Student: A tyrosine sits on a helix at this site, beside a stretch of nonpolar side chains. The target is the SSB domain of single-stranded DNA-binding protein from Buchnera aphidicola subsp. Baizongia pistaciae, and the design is a 92-residue minibinder.

Target: INKVILIGYLGQDPDVRYMQNGSAVTNITLATSETWKDKNNGEIKEKTEWHRIVFFNKLAEIAGEYLKKGSQVYIEGSLQTRKWKDQNGIERYITEIIVSVGGTMQ

Starting binder: NRFFARTRARLKAFGFSDAQTDDTMRIFREIFADYARKFGPDDDDLSEEEKIARAARELEQDSALFKLMLMLVANKVKSQALRDAIVRFLSQ

Folding the sequences together gives this model.
Amino acid sequence: INKVILIGYLGQDPDVRYMQNGSAVTNITLATSETWKDKNNGEIKEKTEWHRIVFFNKLAEIAGEYLKKGSQVYIEGSLQTRKWKDQNGIERYITEIIVSVGGTMQ
Amino acid sequence: NRFFARTRARLKAFGFSDAQTDDTMRIFREIFADYARKFGPDDDDLSEEEKIARAARELEQDSALFKLMLMLVANKVKSQALRDAIVRFLSQ
């Protein structure tokens, strides 16, 4: 099973791009925050995690049209890791959350 | 429309009050109408109702699209309690 469920807030406006075949791809960055009490010192701790979310095709166009910085969004998708080379030729890995293309009604 | 009736019923079954359901569906229909105008068929021969019907079929077939649209509703509601209820509905 490869499933991710997140609720968070957009850090920036969506980045909408189009592939050569005309298909849309939209990237957003999503902030999630967790709070807990530190067992060692009793202080309230907070951690914000940033996630890269990718939408494709019609969903990408809709996300780009209606979402903006500060929008809250429910995300259900899967992890995908891809390689790329930086400007120095070093292989790097990026993990993205791909919103499900073939989701069914629940 | 059967899609909207079923959606309304699901909200009620999850525990939304009549008022919460009415507000959610009103805003959902507003966003949906805008979506159907902007992303519906580019065909001047189709009536508004025909464009709405095709867009509704898309939401029936695409759970991710439905959930995104419902989250747009959550962003527009003024009541925090209703927003939280919509988020809980999405998270089940």

Tutor: That tyrosine is target Y66, which meets binder helices 2 and 4. The structures and binding effects here may be plausible, but all are computed, not measured. Each candidate is compared with the parent sequence, the best binder so far, which stays unchanged unless a candidate improves on it.

Student: What does L68->F do? This helix 4 leucine touches target L59, I62, A63 and L67.

Tutor: It is expected to enhance affinity greatly, and it enters the parent sequence. F68 keeps target I62 and L67, gives up L59 and A63, and reaches V73. The larger ring probably fills the nonpolar space between the target's helix and strand better.

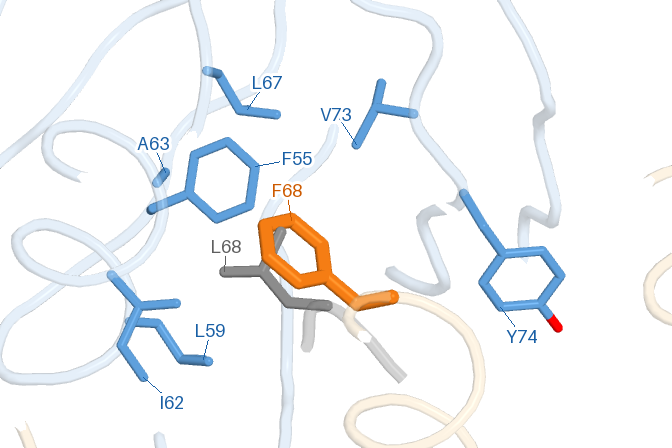
L68->F, with the old side chain gray, the new one orange, and target residues including I62, L67 and V73 blue. Each close-up shows one of several predicted models, with close polar atoms joined by dashes; some don't hold up in repeat predictions, and the text doesn't count them.

Student: And D62->N + L72->I? Binder loop residue D62 hydrogen-bonds to the backbone of target G102, while L72, on helix 4, lies against target Y66.

Tutor: The pair is predicted to be neutral. N62 only grazes the target loop, and I72 still meets Y66, suggesting that the hydrogen bond contributes little.

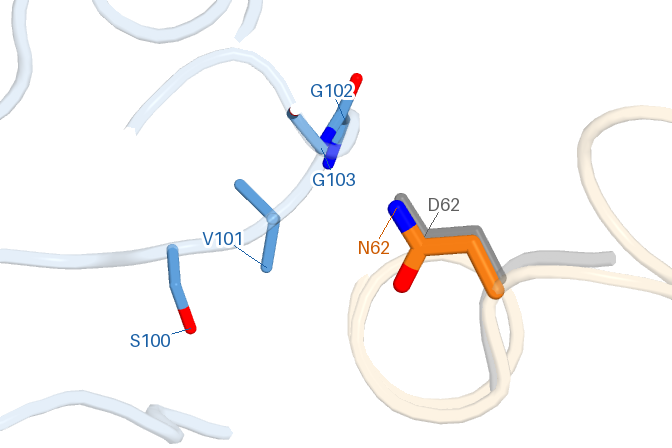
D62->N beside target S100, V101, G102 and G103.

Student: K67, on helix 4, rests against target Y74. What about K67->R?

Tutor: No change in affinity is expected. Arginine keeps the contact, presumably because it too is long and positively charged.

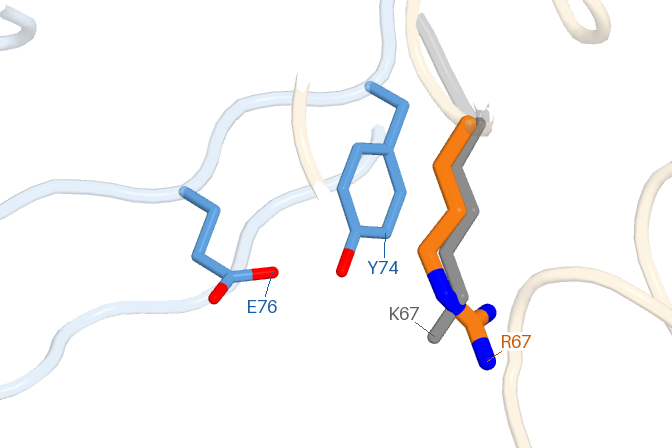
K67->R with target Y74 and E76.

Student: Y35->V replaces a helix 2 tyrosine that touches target I62 and Y66, with a backbone hydrogen bond to the latter. What follows?

Tutor: It is predicted to be harmless, without benefit. V35 loses the hydrogen bond but touches both residues and target M105, so a small nonpolar side chain seems sufficient.

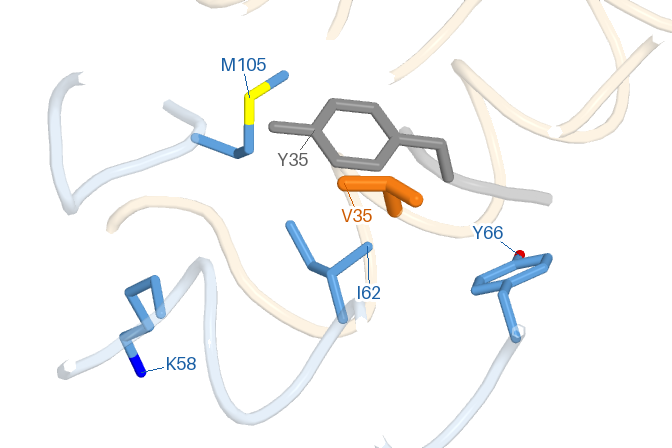
Y35->V among target K58, I62, Y66 and M105.

Student: How does A64->F fare? The alanine, on helix 4, contacts target E76.

Tutor: It brings a slight predicted gain and is carried forward. F64 retains that contact and adds target L59, Y74, I75, V99 and V101, probably covering nonpolar surface beyond alanine's reach.

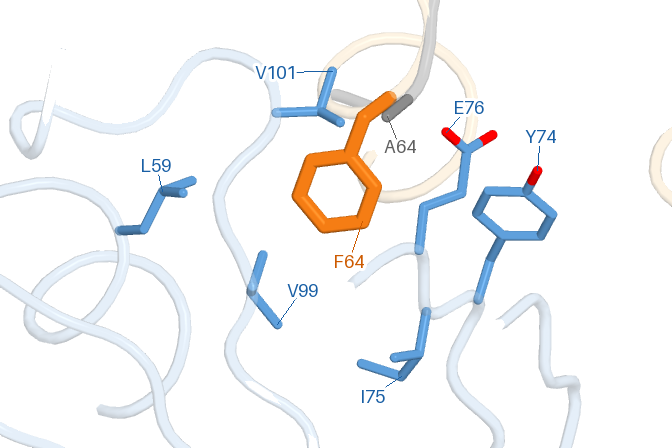
A64->F with target L59, Y74, I75, E76, V99 and V101.

Student: In this parent sequence, K67 leans on and hydrogen-bonds to target Y74, and forms a salt bridge with target E76. What about K67->F?

Tutor: That is predicted to be neutral. F67 stays against Y74 without either polar interaction; contact between the rings may compensate.

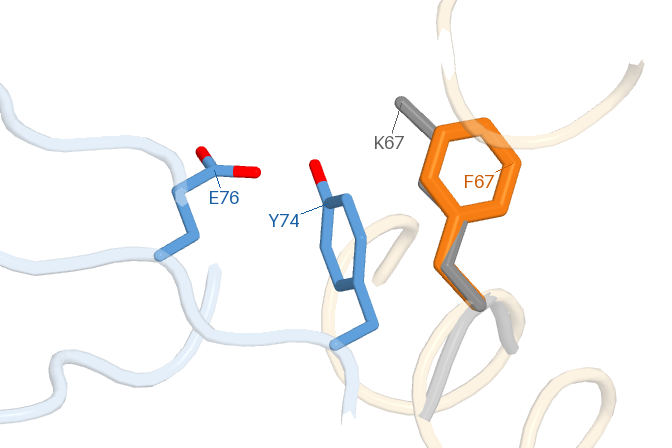
K67->F beside target Y74 and E76.

Student: And T21->V + L72->E? T21, on helix 2, has no lasting target contact, while L72 touches target Y66.

Tutor: Together they are expected to reduce affinity, so neither is kept. V21 still lacks a steady partner, and E72 remains against Y66. Putting a charge in nonpolar surroundings is the likely cost, though the swaps are not tested separately.

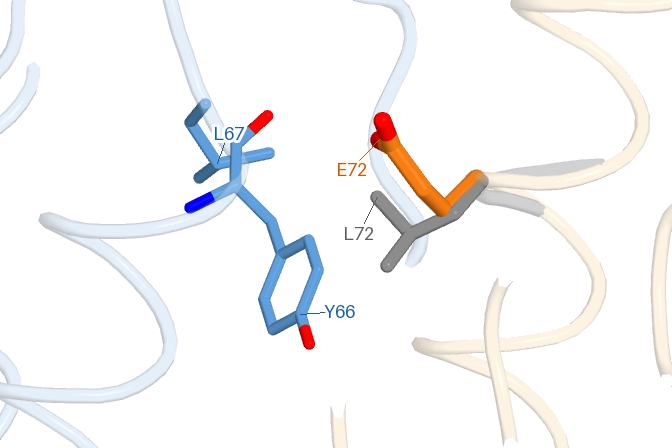
L72->E near target Y66 and L67.

Student: What does Y35->I do where the tyrosine meets target I62 and Y66?

Tutor: Predicted affinity stays about the same. Isoleucine touches both without the backbone hydrogen bond, again suggesting that the ring is dispensable.

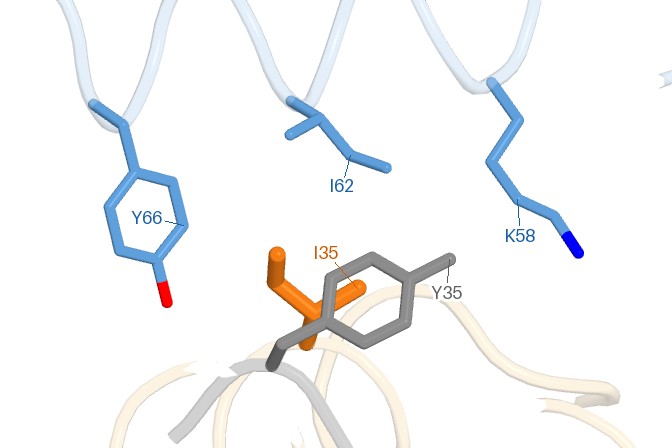
Y35->I with target K58, I62 and Y66.

Student: R83, on helix 5, touches and hydrogen-bonds to target Q72. How about R83->L?

Tutor: There is no predicted gain or loss. Leucine hardly reaches Q72, so that hydrogen bond may be worth little, perhaps because water can replace it.

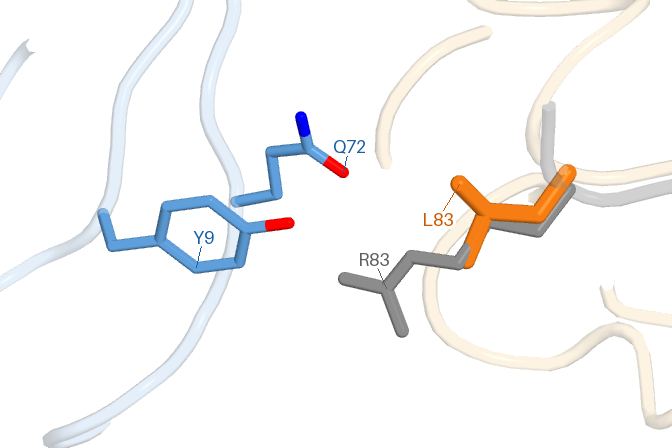
R83->L near target Y9 and Q72.

Student: What happens with L72->Y, at the leucine against target Y66?

Tutor: It is predicted to be deleterious, and leucine stays. Y72 still touches Y66, while binder K67 loses its salt bridge to target E76 and binder M71 leaves target I7. The bulkier ring may nudge helix 4 out of position.

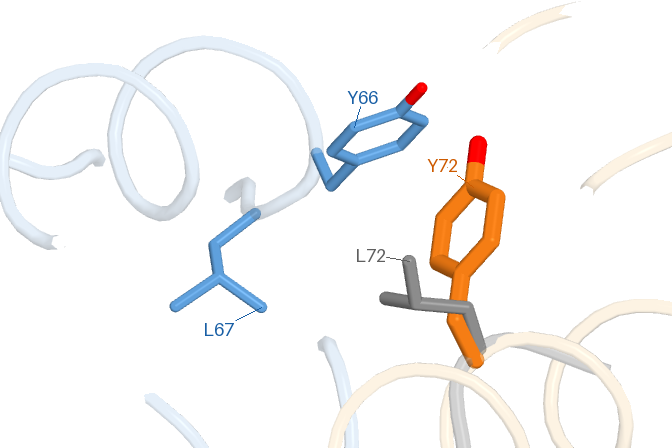
L72->Y beside target Y66 and L67.

Student: And K67->R + A85->L? K67 engages target Y74 and E76; A85, on helix 5, has no steady target partner.

Tutor: The combination is predicted to be neutral. R67 rests on Y74 without the hydrogen bond or salt bridge, and L85 makes no lasting contact. Packing seems to be enough at position 67.

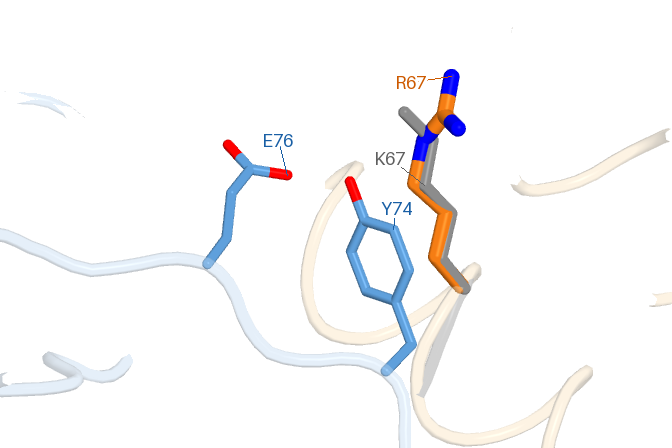
K67->R near target Y74 and E76.

Student: N75, on helix 4, touches target S71 and Q72 and hydrogen-bonds to the Q72 backbone. What does N75->Q change?

Tutor: Expected affinity hardly moves. Q75 keeps the backbone bond and adds another to Q72, but leaves S71, while binder R83 loses its bond to Q72. These changes may cancel.

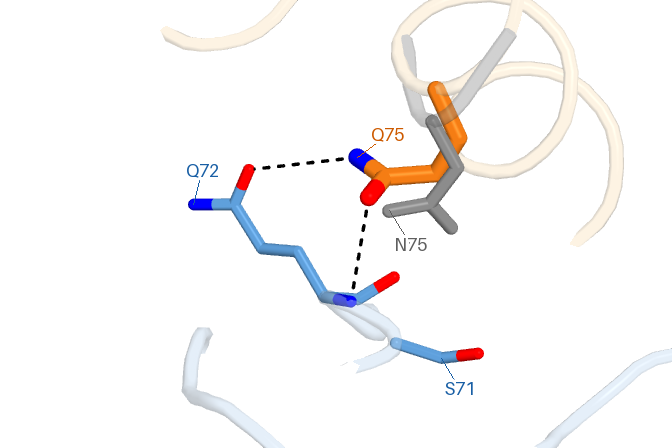
N75->Q with target S71 and Q72.

Student: What about R83->K, at the arginine bonded to target Q72?

Tutor: It is predicted to be harmless, but no help. Like leucine, lysine only brushes Q72, further suggesting that this contact is optional.

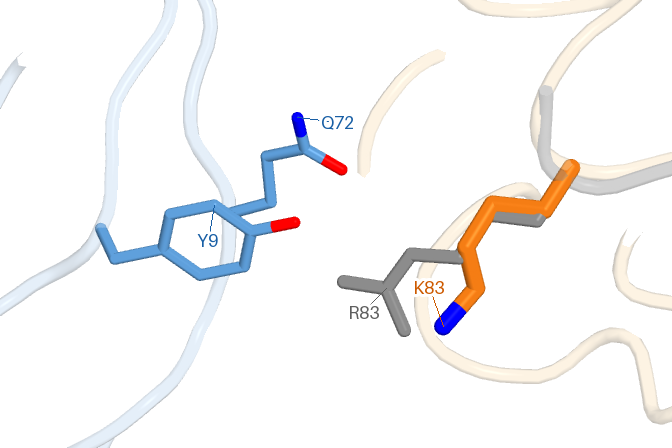
R83->K beside target Y9 and Q72.

Student: Binder E58, on helix 3, forms a salt bridge with target K58. How does E58->D fare?

Tutor: The swap is predicted to be neutral. Aspartate preserves the bridge, which apparently tolerates a shorter acid.

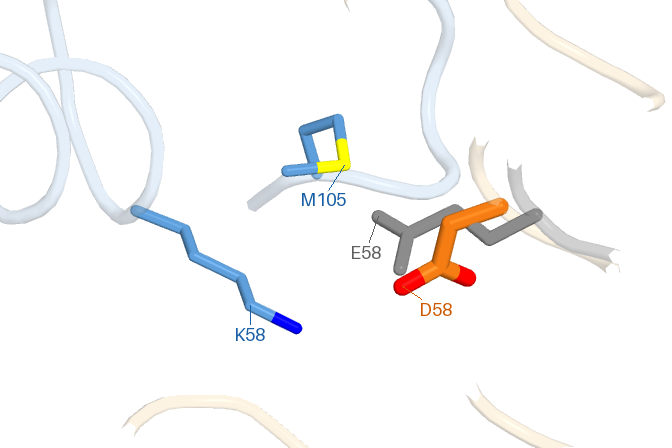
Binder E58->D with target K58 and M105.

Student: Y35->F removes the hydroxyl from the tyrosine against target I62 and Y66. What is the effect?

Tutor: Affinity is expected to stay level. F35 keeps both contacts and the backbone hydrogen bond, and adds target M105. The hydroxyl appears unnecessary.

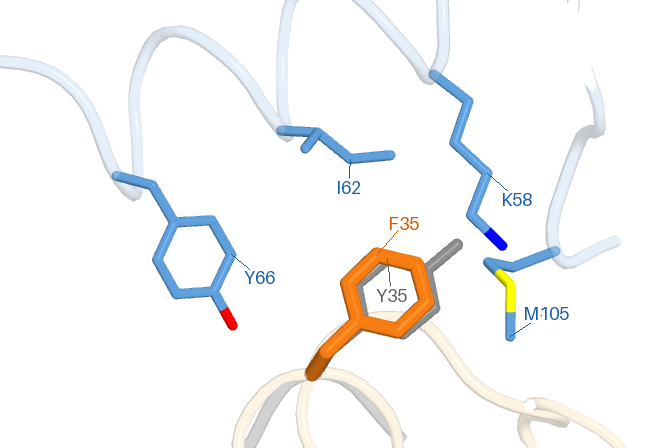
Y35->F among target K58, I62, Y66 and M105.

Student: And F39->H + F64->L? F39, on helix 2, touches target K58, E61, I62, E65 and Y66, with a backbone hydrogen bond to K58. F64 meets target L59, Y74, I75, E76, V99 and V101.

Tutor: This candidate is a predicted loss and is set aside. H39 touches only K58, without the hydrogen bond, and L64 no longer reaches V99 or V101. Reduced packing is the probable cause, but either swap or both could be responsible.

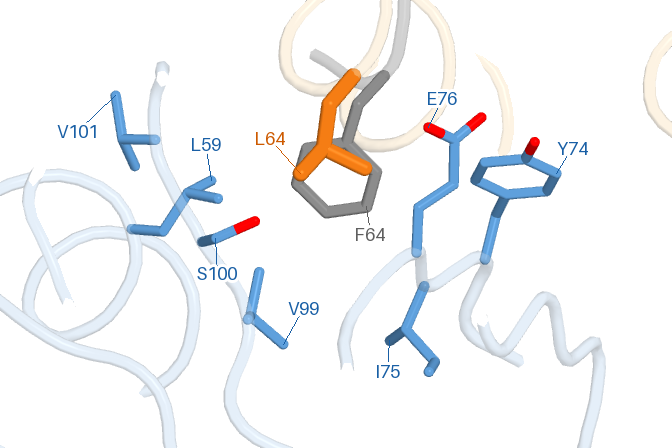
F64->L with target residues including L59, Y74, V99 and V101.

Student: What about L90->V + S91->A, on helix 5? L90 grazes target I7 and Y74, and S91 grazes I7.

Tutor: The pair is predicted to be slightly beneficial, and both swaps join the parent sequence. V90 settles against Y74, while A91 still only brushes I7. A closer fit at Y74 may help, but neither swap can be credited alone.

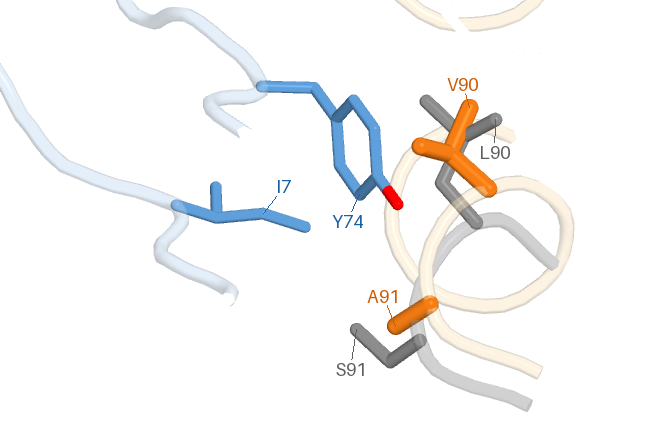
L90->V + S91->A near target I7 and Y74.

Student: And A91->I, where the alanine makes that faint contact with target I7?

Tutor: It is predicted to be neutral, so alanine stays. I91 lies against I7, but binder V87 loses its contact there, so one may simply replace the other.

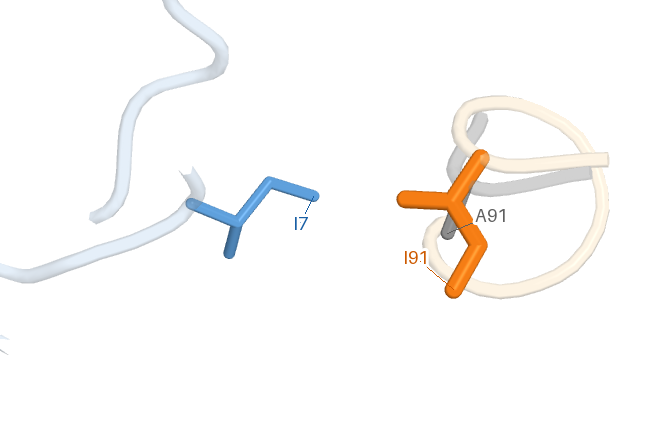
A91->I beside target I7.

Student: Which candidate is best overall?

Tutor: The one carrying A64->F + L68->F + L90->V + S91->A. It shows a large predicted gain over the start, and its interface is modelled with confidence.

Final binder: NRFFARTRARLKAFGFSDAQTDDTMRIFREIFADYARKFGPDDDDLSEEEKIARAARELEQDSFLFKFMLMLVANKVKSQALRDAIVRFVAQ

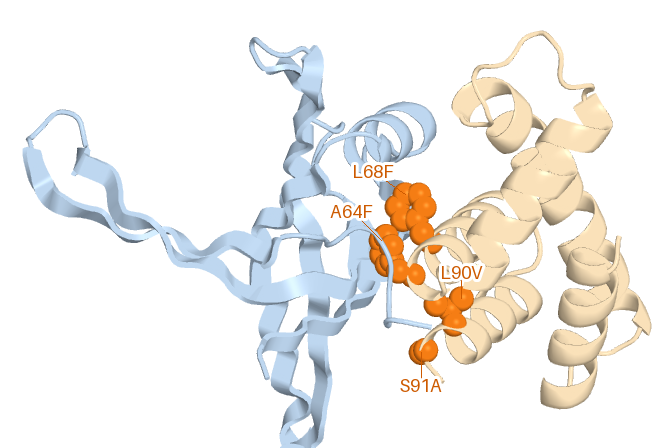
The final complex, with the target pale blue, the binder pale orange, and side chains that differ from the start as orange spheres.

Student: What does this target want from a binder?

Tutor: The predictions favor nonpolar packing from helix 4. Phenylalanine at binder position 68, against target I62, L67 and V73, gives the largest benefit, and another at 64, reaching target L59, Y74 and V99, adds a little. Position 72 suits a medium aliphatic side chain against target Y66. On helix 2, F39 is worth retaining along the target helix, while position 35 accepts aromatic or branched nonpolar residues. On helix 5, V90 with A91 is mildly favored.

The polar contacts tested at binder positions 58, 62, 67, 75 and 83 tolerate swaps but yield no predicted gain. Avoid tyrosine at 72 and, on the less direct evidence of paired swaps, glutamate at 72 or shrinking the phenylalanines at 39 and 64 together.